Student: The target is the ribonuclease VapC from Streptomycetaceae: MIVADYLIDTSAVRRLLRDTALVLPWHASVEAGLVGVCPITELEILRSARNSGEAAHLDDWLGNLYLPYETDERDIRRARAVQRKLTHTGGHRAPGPSDLIIAATAERHRLALLHDDNDFEAIAKVTGQPLARVTGSLP

The starting nanobody, numbered sequentially: QVQLVETGGGLVQPGGSLRLSCTASGFTFSLYMMTWYRQAPGKQRELVAVISPDGINTNYTDSVRGRFTISRDNTKNMVYLQMNSLKPEDTAVYYCNVLYGSSWGQGTQVTVSS

Predicted structure:
């Protein structure tokens, strides 16, 4: 049974596609199958494709690289609950729907969220879920 | 469908130089980071160098930094590795690939010995 340690979000995927300095510390974990991805992140990455050929290559690349973790209605319900708490605690900014759902997916699967977006830090103050910033200190 | 063909390896003395070449096909080359890996006998394949899609940003493992230079030519779908100041521990089969690609070429043998 293959189990990941991380669920990667869109911001971190984009950093690892563009930033050679971040590839070196993360390549071993990615190659070992320790990084998962959910459908929301896949959709956001594929949206950046310029044509159907590029979309097919990105889709294949994502499927070879990351272990799939499903998102379902439980994650939507959790995302709404977290959004409500952020609003009532006087948070200055509510994270977007995608961030909330990705975070809920990571929480339910007990995966640390691998990211480069401060909105996840606001979410984690509510949920207590573990985070790893892709630019931060590595294990 | 992805095909990678590495050339340029050979036998060289310590302190010598070699230039490896890689021809890539079967994907849109200019969209992806490209890498060089190496595998010494009895060891796992290790990442050596990485280059951004536009060729501007590069990075290297500590053991080769300052000695190896990765470059690419997007008009020819080629990636290169200039290896200078070669040491016996650089002896390995060298492979190019798209970053995290699952298809591998046959590689090119580099042997550094007296």
């Amino acid at each position: 049974m293959i189990v990941a340690d991380y669920l990667i979000d869109t911001s971190a995927v984009r950093r690892l596609l563009r930033d050679t300095a971040l590839v070196l510390p993360w390549h071993a974990s990615v190659e070992a199958g320790l990084v998962g991805v959910c459908p929301i992140t896949e959709l956001e990455i594929l949206r950046s494709a310029r044509n159907s050929g590029e979309a097919a290559h990105l889709d294949d690349w994502l499927g070879n690289l990351y272990l799939p973790y499903e998102t379902d209605e439980r994650d939507i319900r959790r995302a709404r609950a977290v959004q409500r708490k952020l609003t009532h605690t006087g948070g200055h900014r509510a994270p977007g729907p995608s961030d909330l759902i990705i975070a809920a997916t990571a929480e339910r699967h007990r995966l640390a969220l691998l990211h480069d977006d401060n909105d996840f830090e606001a979410i984690a103050k509510v949920t207590g879920q573990p985070l790893a910033r892709v630019t931060g200190s590595l294990p | 469908q992805v095909q990678l063909v590495e050339t340029g390896g050979g036998l060289v003395q310590p302190g010598g130089s070699l230039r490896l070449s890689c021809t890539a096909s079967g994907f849109t080359f200019s969209l992806y980071m490209m890498t060089w890996y190496r595998q010494a006998p009895g060891k796992q394949r290790e990442l050596v160098a990485v280059i951004s899609p536009d060729g501007i940003n590069t990075n290297y493992t500590d053991s080769v930094r300052g000695r190896f230079t990765i470059s690419r030519d997007n008009t020819k779908n080629m990636v290169y590795l200039q290896m200078n100041s070669l040491k016996p521990e650089d002896t390995a089969v060298y492979y190019c690939n798209v970053l995290y690609g699952s298809s591998w070429g046959q590689g090119t043998q580099v042997t550094v010995s007296s």

Tutor: All structures and binding effects here are predictions; none are measured.

Student: What does Gly26Lys/Tyr100Arg do?

Tutor: It is predicted to impair binding severely. The binder's Tyr100, in CDR3, starts against target His27, Val30, Glu31 and Leu65, while Gly26 in CDR1 grazes target His57. The variant has no reliable pose. Arginine may suit that partly hydrophobic patch poorly, but either edit could be responsible.

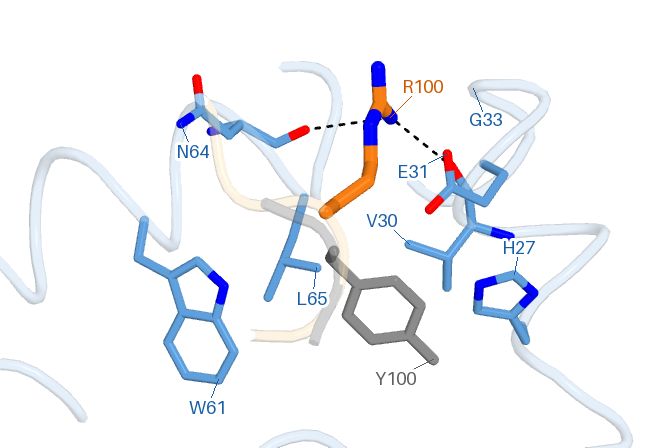
Tyr100Arg near target His27, Val30, Glu31 and Leu65, with the old side chain gray, the new one orange and target residues blue. Only one of the repeated predictions is pictured each time, with dashes for its possible hydrogen bonds; the text goes by what most predictions agree on, which may be fewer bonds.

Student: And Pro53Tyr in CDR2?

Tutor: It ranks worse. Neither residue touches the target consistently, and binder Asn59 even gains a hydrogen bond to the backbone of target Thr20. The contacts don't explain the decline.

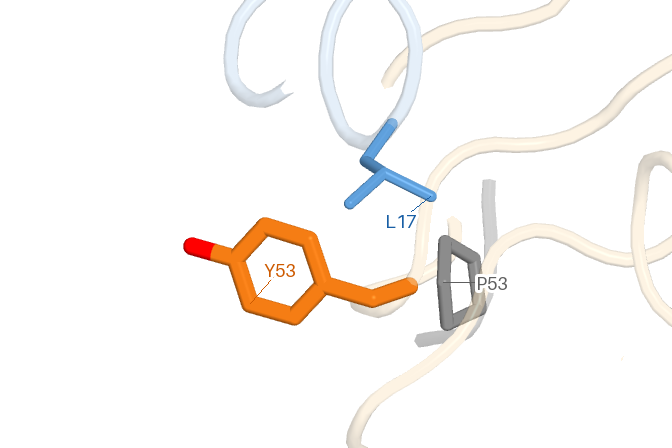
Pro53Tyr near target Leu17.

Student: What about Thr58Pro?

Tutor: It is predicted to improve binding and becomes the running best. Both residues only brush target Thr20, but the neighboring binder Asn57 gains a backbone hydrogen bond to it. Proline restricts the backbone, so it may hold CDR2 in a useful shape.

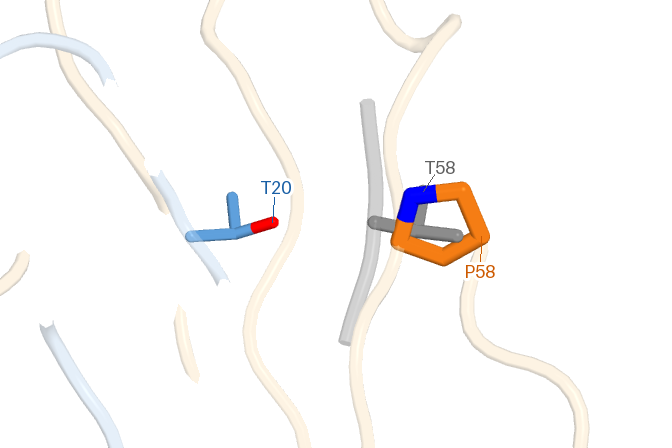
Thr58Pro beside target Thr20.

Student: How does Val50Thr/Tyr100His compare with that?

Tutor: It underperforms badly in silico. Binder Val50 rests on target Thr20, and Tyr100 now reaches target Trp61 too. After the edits, no dependable pose emerges. Both add polarity at packing positions, which may be the cost, though their effects can't be separated.

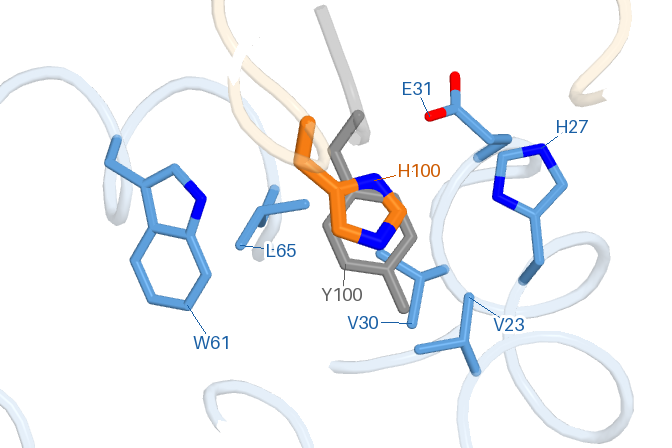
Tyr100His near target His27, Val30, Trp61 and Leu65.

Student: And Tyr32Arg/Pro58Phe?

Tutor: Predicted binding is about unchanged, so Pro58 and Tyr32 stay. Binder Tyr32 packs against target His57 and hydrogen-bonds to it, whereas arginine only skims target Trp61. Phe58 makes a backbone hydrogen bond to target Thr20 as Asn57 loses its own. Gains and losses may cancel.

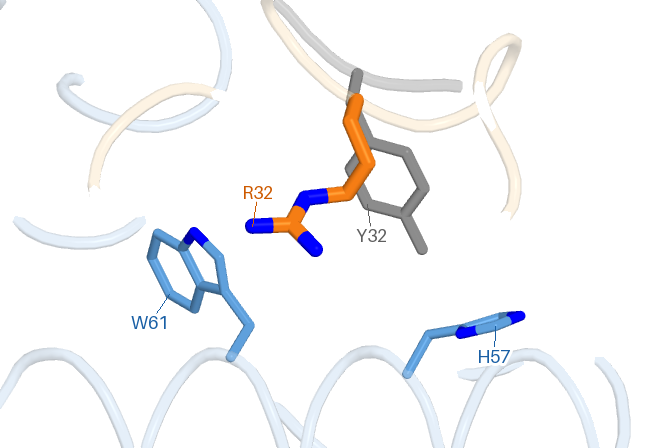
Tyr32Arg near target His57 and Trp61.

Student: What happens with Ile51Phe/Asn59Lys?

Tutor: Predicted binding is much weaker. In CDR2, Ile51 lightly touches target Thr20, and Asn59 lies against Thr20 and Leu24. The variant's pose is too uncertain to read. A bulky ring or a long, charged side chain could disturb this close fit.

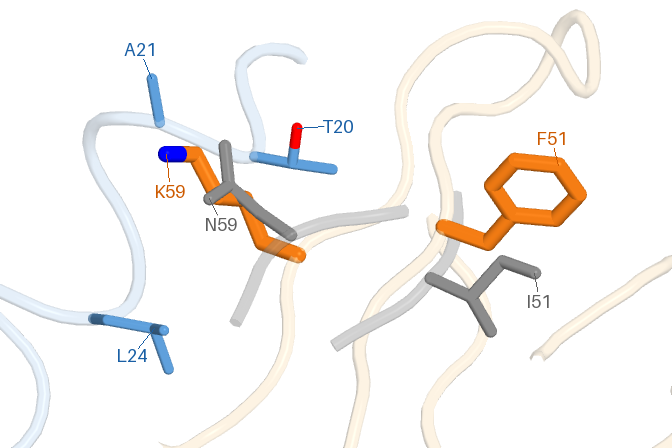
Ile51Phe/Asn59Lys near target Thr20, Ala21 and Leu24.

Student: And Ser52Asn/Asn57Arg, in the same loop?

Tutor: That ranks far worse. Binder Asn52 grazes target Thr20 as serine does, and also Arg18, while Arg57 keeps the backbone hydrogen bond to Thr20. Such similar contacts leave the drop unexplained, although an added positive charge near Arg18 could be unfavorable.

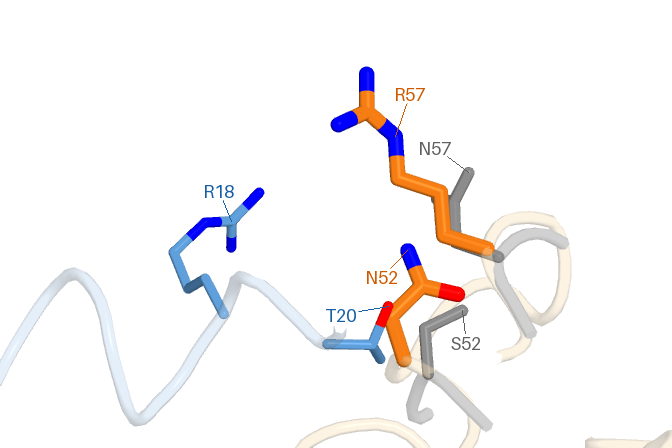
Ser52Asn/Asn57Arg near target Arg18 and Thr20.

Student: What does Met33Leu/Ser102Gly do?

Tutor: It is predicted to boost binding greatly and becomes the running best. In CDR1, Met33 spreads over target Arg18, Asp19, Thr20 and Val23, while leucine settles on Leu17 and Arg18. Binder Leu99 moves from target Val23 to Leu17 and Trp61, and Tyr100 trades Glu31 for Leu16. Position 102 makes no stable contact either way. The shorter, branched leucine may let CDR3 nestle among hydrophobic residues, though glycine's flexibility could also contribute.

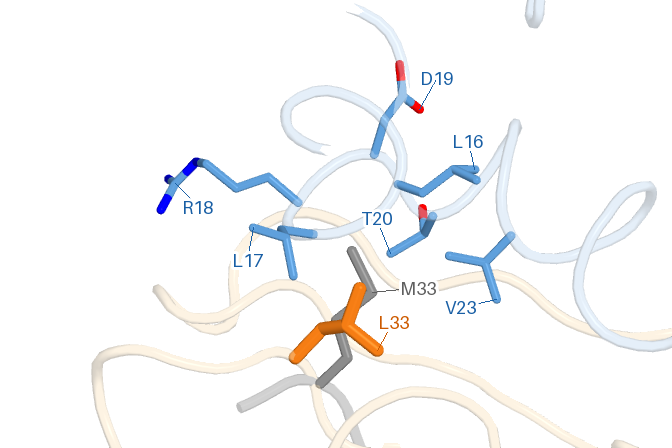
Met33Leu near target Leu17, Arg18, Thr20 and Val23.

Student: How does Tyr100Lys fare on that background?

Tutor: It is predicted to diminish binding sharply. Binder Tyr100 lies against target Leu16, Val23, His27, Val30 and Leu65 and hydrogen-bonds to Tyr66. Lysine instead leans on target Glu31 and bonds to its backbone. Binder Leu99 loses Leu17 and Trp61, and framework Leu47 loses Leu24. A flexible, charged chain apparently cannot replace the ring's broad packing.

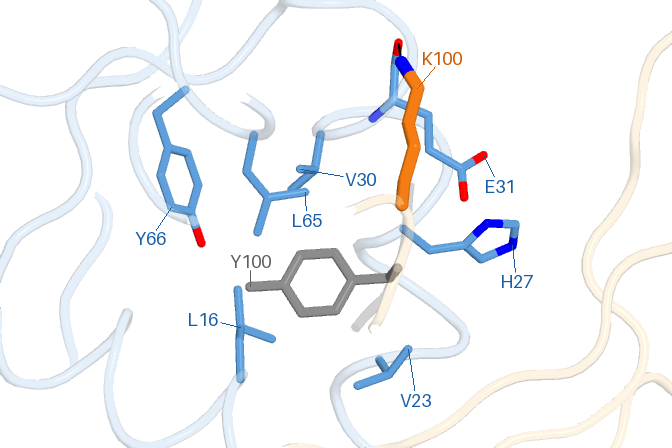
Tyr100Lys near target Val23, His27, Glu31 and Tyr66.

Student: What about Leu33Phe/Gly101Glu?

Tutor: The pair underperforms by a wide margin in silico. Binder Phe33 keeps target Leu17 and Arg18 and adds Thr20, but Leu99 slips from Leu17 and Trp61 back to Val23. Glu101 brushes target Asn64 rather than glycine's Glu31 and Leu65, and framework Tyr37 stops packing against Glu31. Either the ring's bulk or the new charge might displace CDR3.

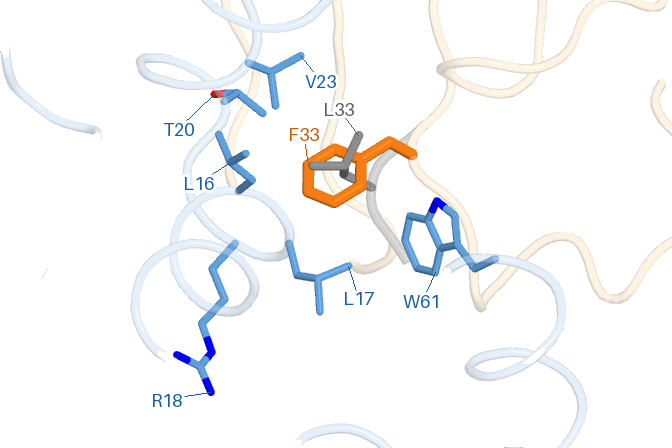
Leu33Phe near target Leu17, Arg18, Thr20 and Trp61.

Student: And Leu31Asn/Leu33Met?

Tutor: It ranks much worse. Binder Leu31 packs against target Arg50 and Glu54, which asparagine hardly reaches. Met33 spreads across the target again, yet Leu99 loses Leu17 and Trp61. That fits leucine at 33 supporting CDR3's position, but the edit at 31 prevents a clean comparison.

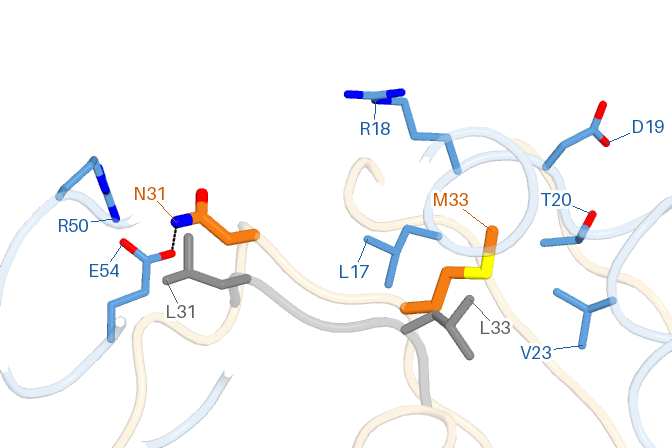
Leu31Asn/Leu33Met near target Leu17, Arg18, Arg50 and Glu54.

Student: What does Leu33Gln do alone?

Tutor: Predicted binding is far weaker. Glutamine hydrogen-bonds to the backbone of target Leu16 and Leu17, and binder Asn59 gains a bond to Thr20. However, Leu99 again leaves Leu17 and Trp61, and Leu47 leaves Leu24. The new polar bonds seem not to repay the lost hydrophobic packing.

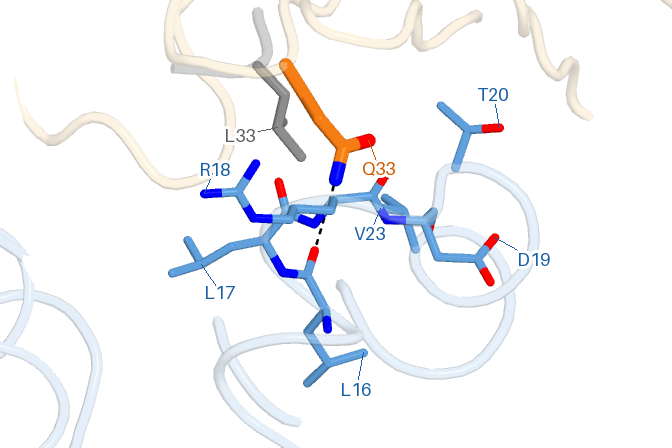
Leu33Gln near target Leu16, Leu17, Arg18 and Thr20.

Student: And Gly26Ser?

Tutor: It is predicted to impair binding heavily. The backbone of binder Gly26 hydrogen-bonds to target His57, whereas serine has no lasting contact. Leu99 gives up packing on Leu17 and Trp61, despite gaining a backbone bond to Trp61. Glycine may permit a backbone shape or close approach that a side chain hinders.

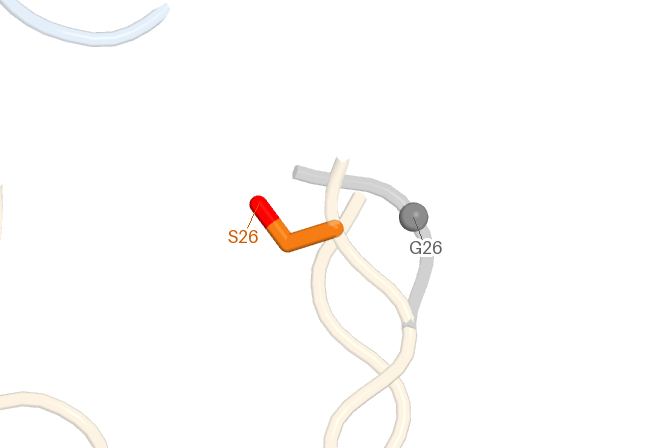
Gly26Ser, with the old binder laid onto the new pose and no target residue close enough to draw.

Student: How about Leu33Thr?

Tutor: It underperforms in silico. Threonine replaces leucine's packing on target Leu17 and Arg18 with a hydrogen bond to the Leu17 backbone. Binder Leu99 loses Trp61, and Tyr100 loses Leu16 and Val23. This small, polar residue probably supports the surrounding packing less well.

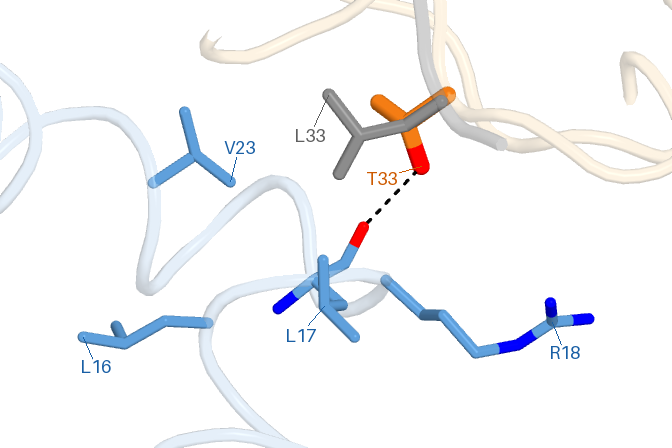
Leu33Thr near target Leu16, Leu17, Arg18 and Val23.

Student: And Tyr100Asn?

Tutor: It ranks worse. Asparagine rests only on target Glu31, giving up tyrosine's hydrophobic contacts and its bond to Tyr66. Binder Leu99 also loses Leu17 and Trp61. Since asparagine is neutral, the trouble at this position seems to include losing the large ring, beyond any effect of charge.

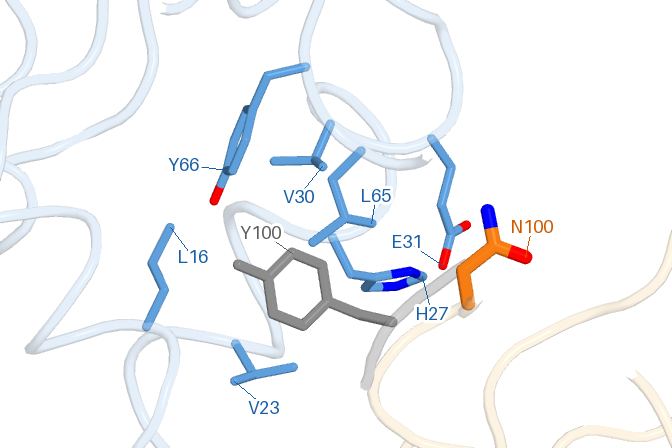
Tyr100Asn near target Val23, His27, Glu31 and Tyr66.

Student: Which design is best overall?

Tutor: The one carrying Met33Leu/Thr58Pro/Ser102Gly, which ranks far better than the start and has a confidently predicted interface: QVQLVETGGGLVQPGGSLRLSCTASGFTFSLYLMTWYRQAPGKQRELVAVISPDGINPNYTDSVRGRFTISRDNTKNMVYLQMNSLKPEDTAVYYCNVLYGGSWGQGTQVTVSS

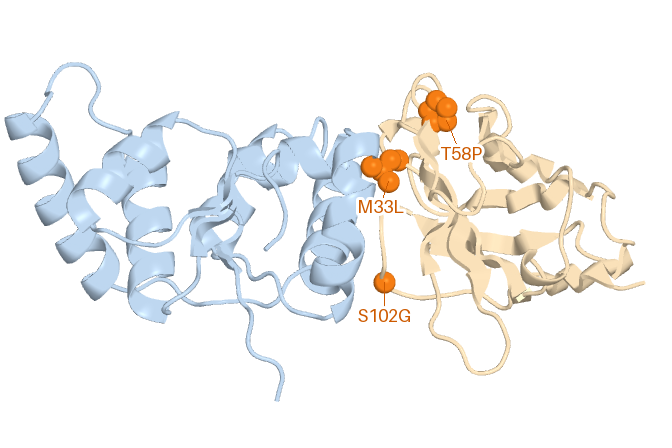
The final complex, with the target pale blue, the binder pale orange and side chains that differ from the start as orange spheres.

Student: What does this target want from a binder?

Tutor: The predictions favor hydrophobic packing against its helices. Binder position 100 suits a large aromatic residue, with tyrosine covering target Leu16, Val23, His27, Val30 and Leu65 and bonding to Tyr66. Position 33 suits a compact hydrophobic residue, with leucine on target Leu17 and Arg18. Leu99 alongside packs against Leu17, Trp61 and Leu65, and losing its Trp61 packing repeatedly accompanies weaker predicted binding.

Around that core, the predictions favor glycine at binder 26, near target His57, and proline at 53. Proline also helps at 58, though a paired variant with phenylalanine there does about as well. Binder Val50, Asn57 and Asn59 meet target Thr20, Leu31 meets Arg50 and Glu54, and framework Tyr37 and Leu47 cover Glu31, Leu24 and His27, but no single edit tests these.

The predictions argue against polar replacements at 33, small or charged residues at 100, and extra hydrogen bonds that come at the expense of hydrophobic packing.